Mutating a nanobody against a MerR family regulator

The target is a MerR family transcriptional regulator from Syntrophobacteraceae, possibly a single domain of it.

Target sequence: MIRLRRTSRLEAYLDVYDVAAETGVHPEFIRRLVRLGLLDPVEAREDERLLFEVSAVPLVRKIIRLRRDLGLNYAGIGVVLELMERIESLEAKIRELEGDLFE

Starting nanobody, numbered sequentially along the chain: QVQLVESGGGLVRTGGSLRLSCAASGSISSGFVVKWYRQAPGLQREWIATINFFGRVNYASSVEGRFTGSRENEETVYLYLNNLEPEDTAVYYCEVVDFATDESYWGQGTQVTVSS

Modelled complex:
């Protein structure tokens, strides 16, 4: 479920329960990922409200697969996620440089 | 046990800058995440930044673009506060979360006061 919040502009954010429902996990798993820094909210005020961008859903699904399918502990998951992000960044730079050569 | 001491707070005018540090009594290298919070008088504590063990930092929208976090070494993390406003006046805390035990360690806090 997408919720609009009262801040400076209308944005589509998910709360902990929305993310948990979309990913098939208990809300406490989402809270644990936030505690461990594997998932970051847009806004958090002393557990009163955790808000996430919609992109949190595919990220949580990826974390679940890494834990279940590869048996990684949370530190190993963190390493894989950082390396995957670095690879994506480098590939984007390569495409940019190749575009400069051909365009 | 990990014990944390925040420092670097003080009085600064609007538009000023400060560097906060969070120093640990033991190593806070791999396996730890460092988080920064602040609490203004009469308000609830607010999360402001998370520094992962690779040194990548995510920020709350309220401070993004003005604050910069970094990991200096295995014992020390910094938070640079730039372009400060009176609304940034608060006690700033660091928290270290241990992946292995799920335990949190907190400092006593350091006061930041921004005058107009």
């Amino acid at each position: 479920m997408i919720r609009l919040r009262r801040t400076s502009r209308l944005e589509a954010y998910l709360d902990v329960y929305d993310v948990a429902a979309e990913t098939g996990v208990h809300p406490e798993f989402i809270r644990r990922l936030v505690r461990l820094g594997l998932l970051d909210p847009v806004e958090a005020r002393e557990d009163e409200r955790l808000l996430f961008e919609v992109s949190a859903v595919p990220l949580v699904r990826k974390i679940i697969r890494l834990r279940r399918d590869l048996g990684l502990n949370y530190a190993g998951i963190g390493v894989v996620l950082e390396l995957m992000e670095r690879i994506e960044s480098l590939e984007a730079k390569i495409r940019e440089l190749e575009g400069d050569l051909f365009e | 046990q990990v014990q944390l001491v925040e420092s670097g707070g003080g009085l600064v005018r609007t538009g000023g800058s400060l560097r906060l540090s969070c120093a640990a009594s033991g190593s806070i290298s791999s396996g730890f995440v460092v988080k920064w919070y602040r609490q203004a008088p009469g308000l609830q504590r607010e999360w402001i930044a998370t520094i992962n063990f690779f040194g990548r930092v995510n920020y709350a929208s309220s401070v993004e673009g003005r604050f910069t976090g970094s990991r200096e070494n295995e014992e020390t993390v910094y938070l640079y506060l730039n372009n400060l406003e009176p609304e940034d006046t608060a006690v700033y805390y660091c928290e270290v979360v241990d992946f292995a035990t799920d335990e949190s360690y907190w400092g006593q806090g350091t006061q930041v006061t921004v005058s107009s």

Every structure and every effect on binding described here comes from computation rather than experiment.

Does the binder mutation Phe54Leu sacrifice binding strength? No, predicted strength is about preserved. In CDR2, Phe54 rests against the target's Val79 and Glu82. The smaller leucine keeps only Glu82, while the binder's Phe53 picks up target Gly78, perhaps compensating. The starting design remains the incumbent.

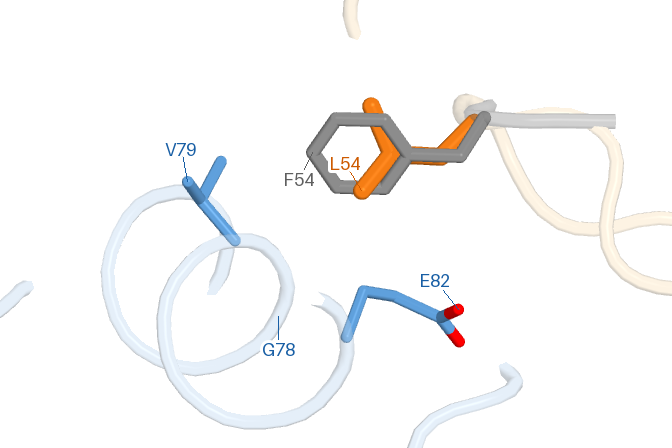
Phe54Leu near target Gly78, Val79 and Glu82, with the old side chain gray, the new one orange and target residues blue. These views use one predicted model apiece and draw its polar contacts as dashes; only those that persist from model to model count as bonds in the text.

Is the candidate with Gly31Leu and Phe54Trp a gain or a loss for binding? A predicted gain, and it becomes the incumbent. Tryptophan keeps target Val79 and Glu82 and spreads onto Gly37, Leu38 and Gly78, while Leu31 in CDR1 grazes target Ala75. The broader coverage may outweigh a lost hydrogen bond from binder Asn52 to target Glu82, though neither mutation is tested alone.

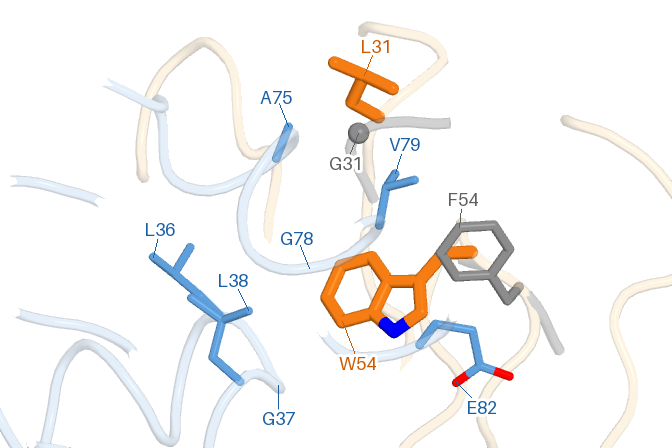
Gly31Leu and Phe54Trp with target Gly37, Leu38, Ala75, Gly78, Val79 and Glu82.

Is Leu31Phe with Ser104Leu worth pursuing? No, it is predicted to bind far worse. Leucine cannot make the hydrogen bond from Ser104 in CDR3 to target Arg35, and phenylalanine adds bulk near target Ala75. Either could hurt, but the candidate cannot be placed reliably on the target.

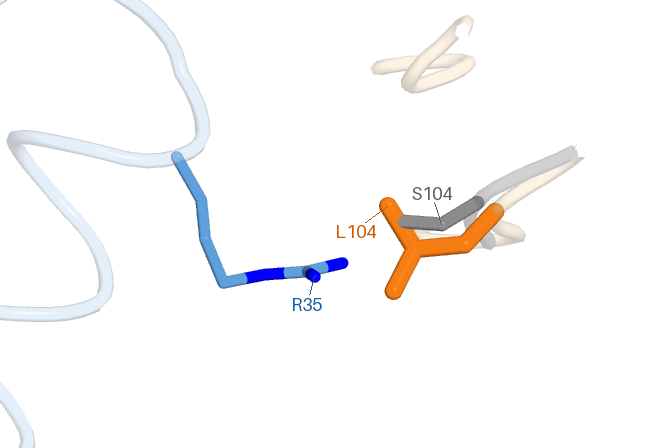
Ser104Leu beside target Arg35, laid onto the incumbent's pose.

Do Phe53Ser and Arg56Glu sacrifice binding strength? Yes, a great deal of predicted strength is lost. No dependable binding arrangement emerges to show why. Plausibly, serine removes a nonpolar CDR2 contact with target Ala75, or glutamate is repelled by target Glu82, which Arg56 only brushes.

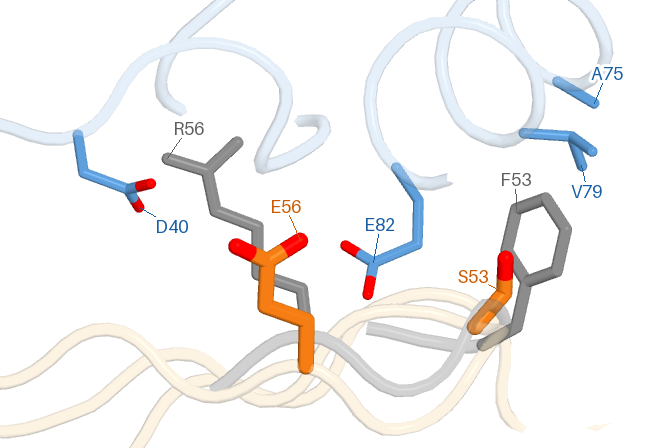
Phe53Ser and Arg56Glu on the incumbent's pose, with target Asp40, Ala75, Val79 and Glu82.

Is Arg56Lys with Ser104Thr a gain or a loss? A large predicted loss. Lysine keeps the positive charge near target Glu82, and threonine keeps a hydroxyl where serine bonds to target Arg35. Yet the binder's placement becomes uncertain, which the earlier contacts do not explain.

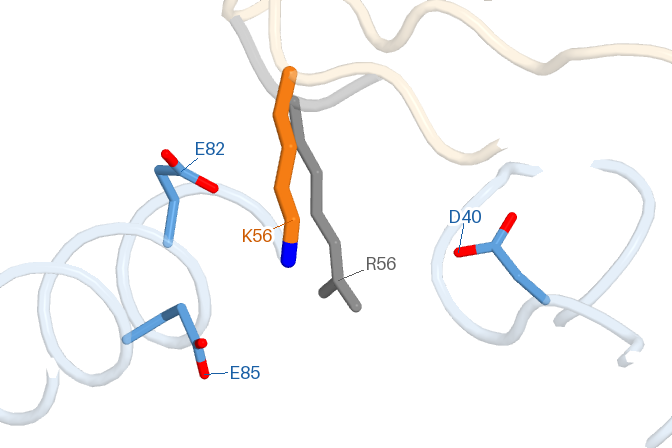
Arg56Lys on the incumbent's pose, with target Asp40, Glu82 and Glu85.

Is Asp102Glu worth pursuing? Yes, it is predicted to bind better and is carried forward. This CDR3 residue keeps its salt bridges to target Arg32 and Arg35 and now also meets Leu36. The extra methylene seems to add nonpolar contact while preserving the charge pairing. Binder Asn52 also gains a hydrogen bond to the backbone of target Gly37.

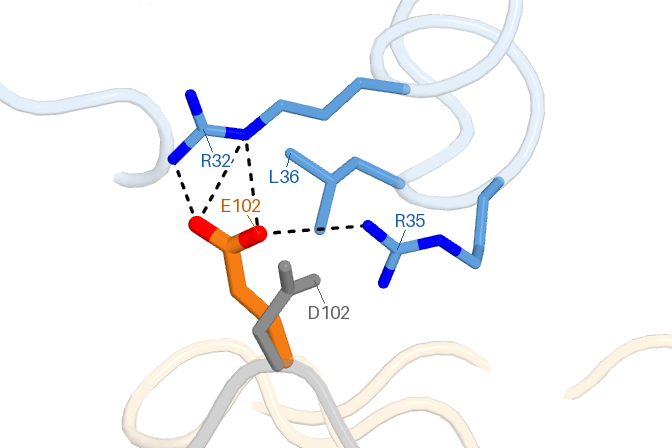
Asp102Glu with target Arg32, Arg35 and Leu36.

Does Phe99Leu sacrifice binding strength? No, modelled strength improves, giving a new incumbent. Leucine at this CDR3 position holds target Leu36 and Ala75 but gives up Tyr74. Among other shifts, binder Leu31 reaches target Val79 and framework Arg45 forms a salt bridge with target Glu46. A smaller hydrophobic side chain may let the surfaces settle together better.

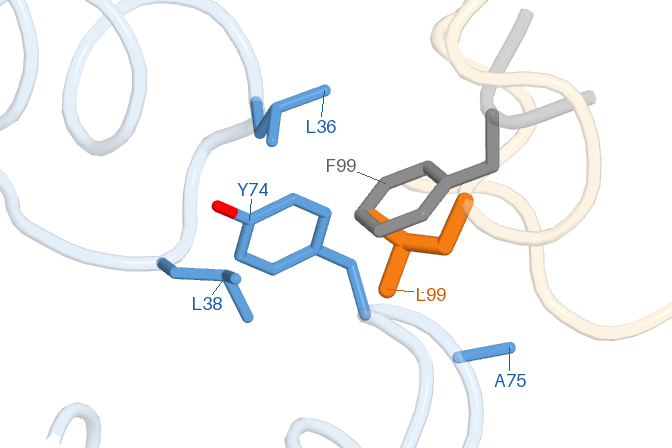
Phe99Leu among target Leu36, Leu38, Tyr74 and Ala75.

Is Leu99Thr a gain or a loss? A computed loss, so leucine stays. Threonine only skims target Leu36 and Ala75, where leucine sits firmly. It is probably too short and too polar for this hydrophobic patch.

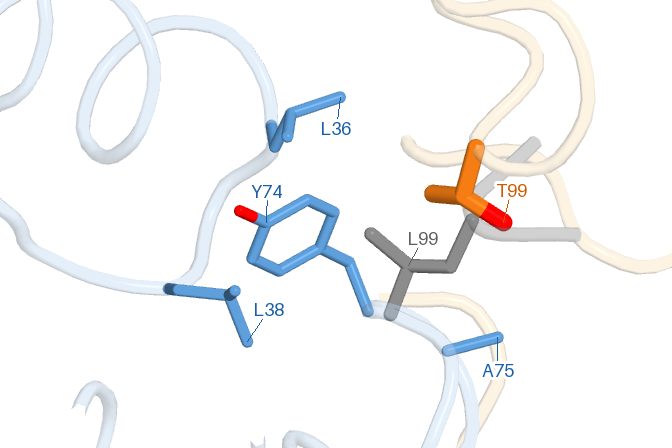
Leu99Thr among target Leu36, Leu38, Tyr74 and Ala75.

Is Thr50Val with Leu99Tyr worth pursuing? No, it is expected to bind worse. Tyrosine adds contact with target Tyr74 and a hydrogen bond to the backbone of Leu36. Valine, similar in shape to threonine but lacking its hydroxyl, loses the CDR2 hydrogen bond to target Asp40. That loss, the bulkier ring, or both could be responsible.

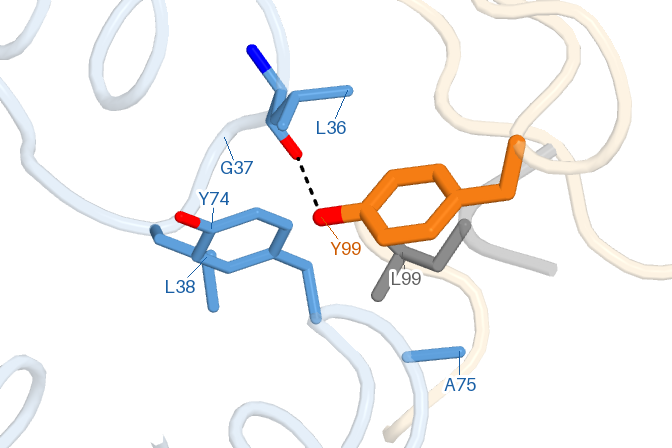
Leu99Tyr with target Leu36, Gly37, Leu38, Tyr74 and Ala75.

Do Trp54Phe and Glu102Asp sacrifice binding strength? Yes, predicted strength falls sharply. Residue 54 trades target Leu83 for Val79. Aspartate pairs with target Arg32 and Arg35 but loses glutamate's contacts with Leu36 and Tyr74. The earlier single mutation at 102 suggests that shortening it contributes, though the share due to 54 is unknown.

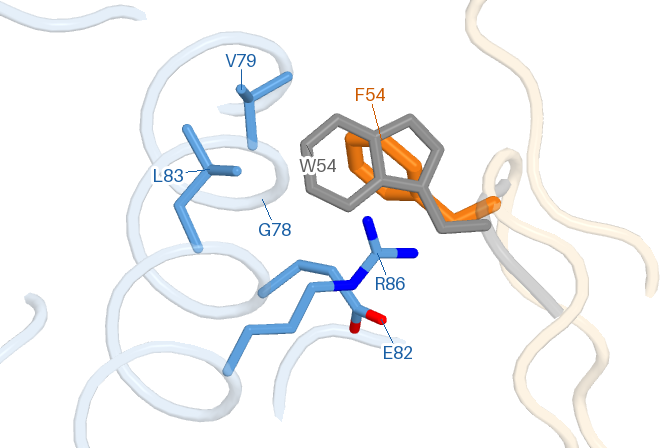
Trp54Phe with target Gly78, Val79, Glu82, Leu83 and Arg86.

Is Asn52Lys with Phe53Ile a gain or a loss? A predicted gain, and both CDR2 mutations are kept. Where asparagine bonds to target Glu82, lysine forms a salt bridge with Asp40 and a hydrogen bond to the Gly37 backbone. Residue 53 keeps target Val79, leaves Gly78 and bonds to Glu82 through its own backbone. The pair thus engages both acids, which may explain the benefit.

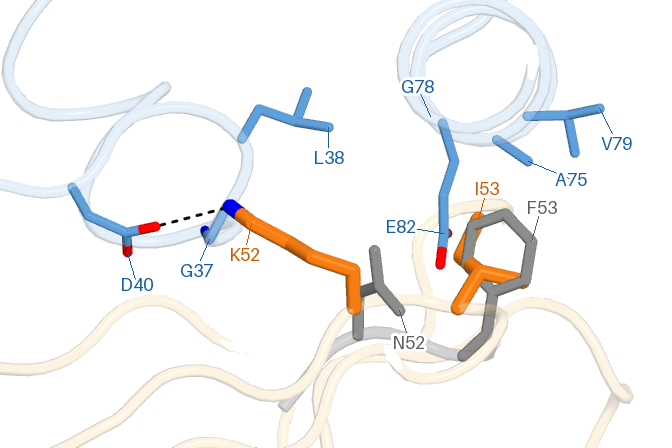
Asn52Lys and Phe53Ile with target Gly37, Asp40, Gly78, Val79 and Glu82.

Is Lys35Tyr with Leu99Asn worth pursuing? No, its modelled binding is far worse. Tyrosine in CDR1 keeps lysine's hydrogen bonds to the target backbone at Val34 and Arg35 and adds one at Gly37, while asparagine adds one at Leu36. More hydrogen bonds need not help: burying an amide in a nonpolar patch may be costly, and binder Arg45 loses its salt bridge and backbone bond to target Glu46.

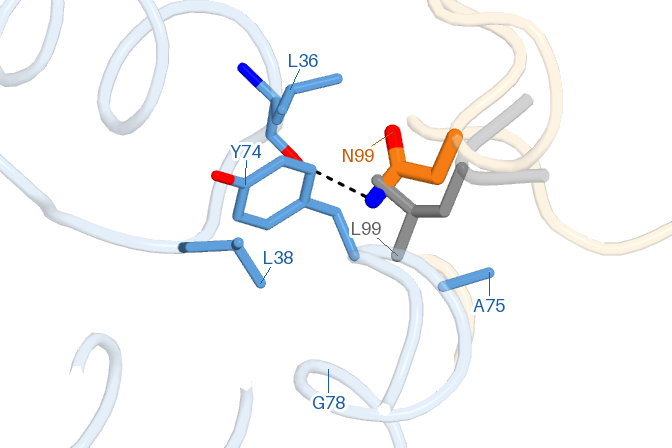
Leu99Asn with target Leu36, Leu38, Tyr74, Ala75 and Gly78.

Do Lys52Pro and Leu99Phe sacrifice binding strength? Yes, the predicted sacrifice is large. Proline loses lysine's links to target Gly37 and Asp40 and may constrain the loop. Phenylalanine touches target Leu36, Tyr74 and Ala75 just as leucine does here, so the visible damage is at 52, although both mutations may contribute.

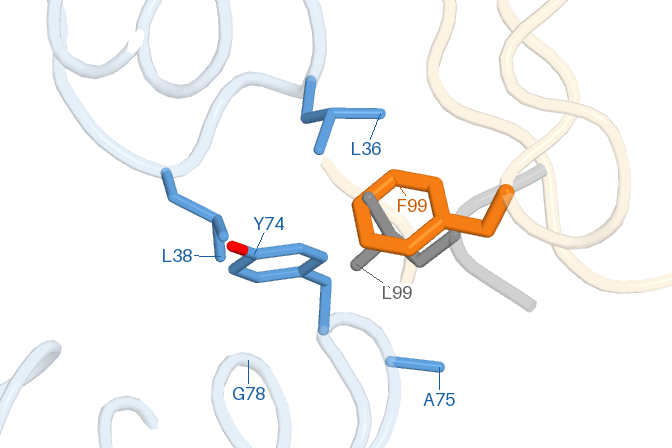
Leu99Phe with target Leu36, Leu38, Tyr74, Ala75 and Gly78.

Is Val34Phe with Trp54Phe a gain or a loss? A computed gain, and this candidate takes over as incumbent. Binder residue 34 in CDR1 has no lasting target contact before or after. Phe54 keeps tryptophan's contacts with target Val79, Glu82 and Leu83, and binder Lys52 now also leans on Glu82. These small differences leave the gain largely unexplained.

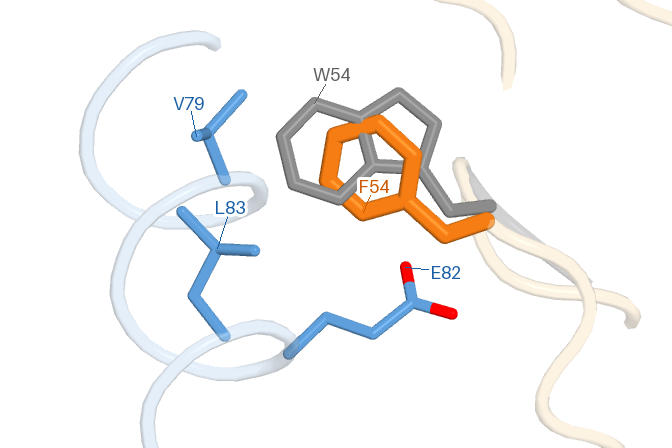
Trp54Phe against target Val79, Glu82 and Leu83.

Is Lys52Asp with Leu99Tyr worth pursuing? No, it is predicted to bind far worse, and no trustworthy complex results. Aspartate puts a negative charge where lysine touches target Asp40 and Glu82, so repulsion is likely. Tyrosine may also crowd leucine's place beside target Leu36, Leu38 and Ala75.

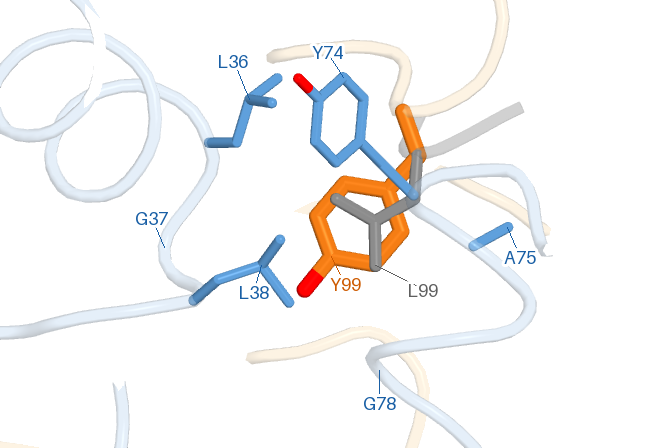
Leu99Tyr on the incumbent's pose, with target Leu36, Leu38, Tyr74 and Ala75.

Do Lys52Arg and Ala100Glu sacrifice binding strength? No, expected strength is roughly preserved, and the incumbent stays. Arginine leaves target Gly37 and Asp40 for a salt bridge with Glu85, perhaps an even exchange. Residue 100 in CDR3 hardly reaches target Ala75 in either form.

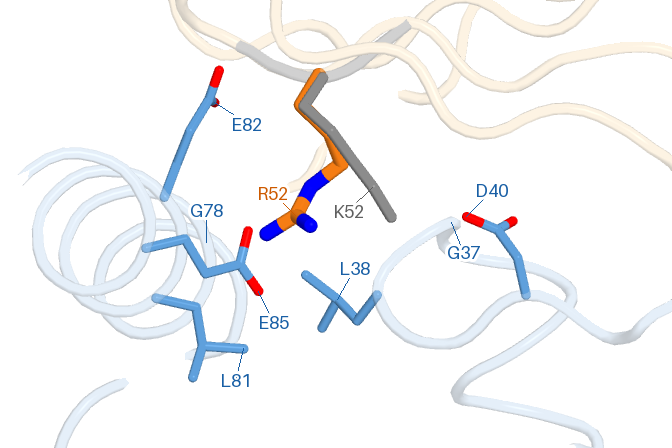
Lys52Arg with target Gly37, Asp40, Glu82 and Glu85.

Is Arg56Leu with Ala100Val a gain or a loss? Neither: the prediction is a wash, and the pair is not kept. Leucine preserves the backbone bond to target Glu82 and the contacts with Glu82 and Glu85, so arginine's salt bridge to Glu85 appears dispensable. Valine, like alanine, just grazes target Ala75.

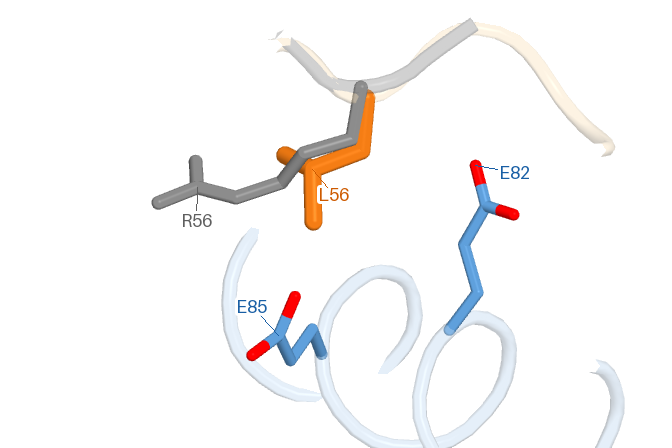
Arg56Leu beside target Glu82 and Glu85.

Is Leu99Phe alone worth pursuing? No, it is predicted to bind worse. The ring keeps target Leu36, Leu38 and Ala75 and adds Tyr74, so lost contacts cannot explain the result. It agrees with the earlier reverse mutation, suggesting that leucine's shape fits better.

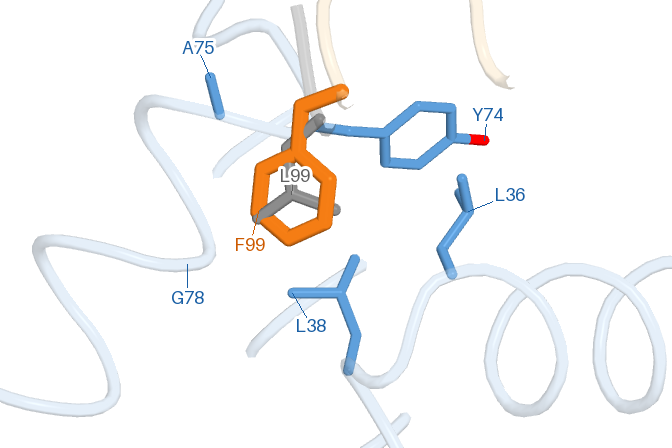
Leu99Phe among target Leu36, Leu38, Tyr74, Ala75 and Gly78.

The best design overall carries Gly31Leu, Val34Phe, Asn52Lys, Phe53Ile, Phe99Leu and Asp102Glu, with position 54 back at phenylalanine. Its interface is confidently modelled, and it is predicted to bind far better than the starting nanobody.

Final sequence: QVQLVESGGGLVRTGGSLRLSCAASGSISSLFVFKWYRQAPGLQREWIATIKIFGRVNYASSVEGRFTGSRENEETVYLYLNNLEPEDTAVYYCEVVDLATEESYWGQGTQVTVSS

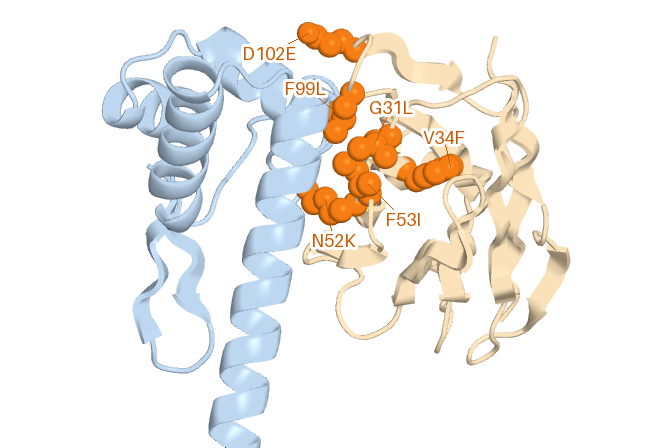
The final complex, with the target pale blue, the binder pale orange and side chains that differ from the start as orange spheres.

Against this target, the predictions favor a medium-sized aliphatic residue at binder position 99, facing target Leu36, Leu38 and Ala75. Leucine beats phenylalanine and threonine in direct comparisons. At 102 they favor glutamate over aspartate, apparently because it pairs with target Arg32 while reaching Leu36 and Tyr74.

In CDR2, where the evidence comes mostly from paired mutations, they favor a long, positive side chain at 52 among the target's acids, and hydrophobic residues at 53 and 54 against the target helix around Val79. Binder residues 53 to 56 hold target Glu82 through backbone hydrogen bonds, while Thr50 and Asn58 offer polar groups to target Asp40. The binder's Lys35 bonds to the target backbone, and its framework Arg45 and Trp47 line the target loop from Asp40 to Glu46. Binder position 100 appears tolerant.

The predictions disfavor polar or aromatic residues at binder position 99. Less certainly, because these mutations come only in pairs, they also disfavor aspartate or proline at 52, serine at 53, glutamate at 56, and replacing Lys35, Thr50 or Ser104.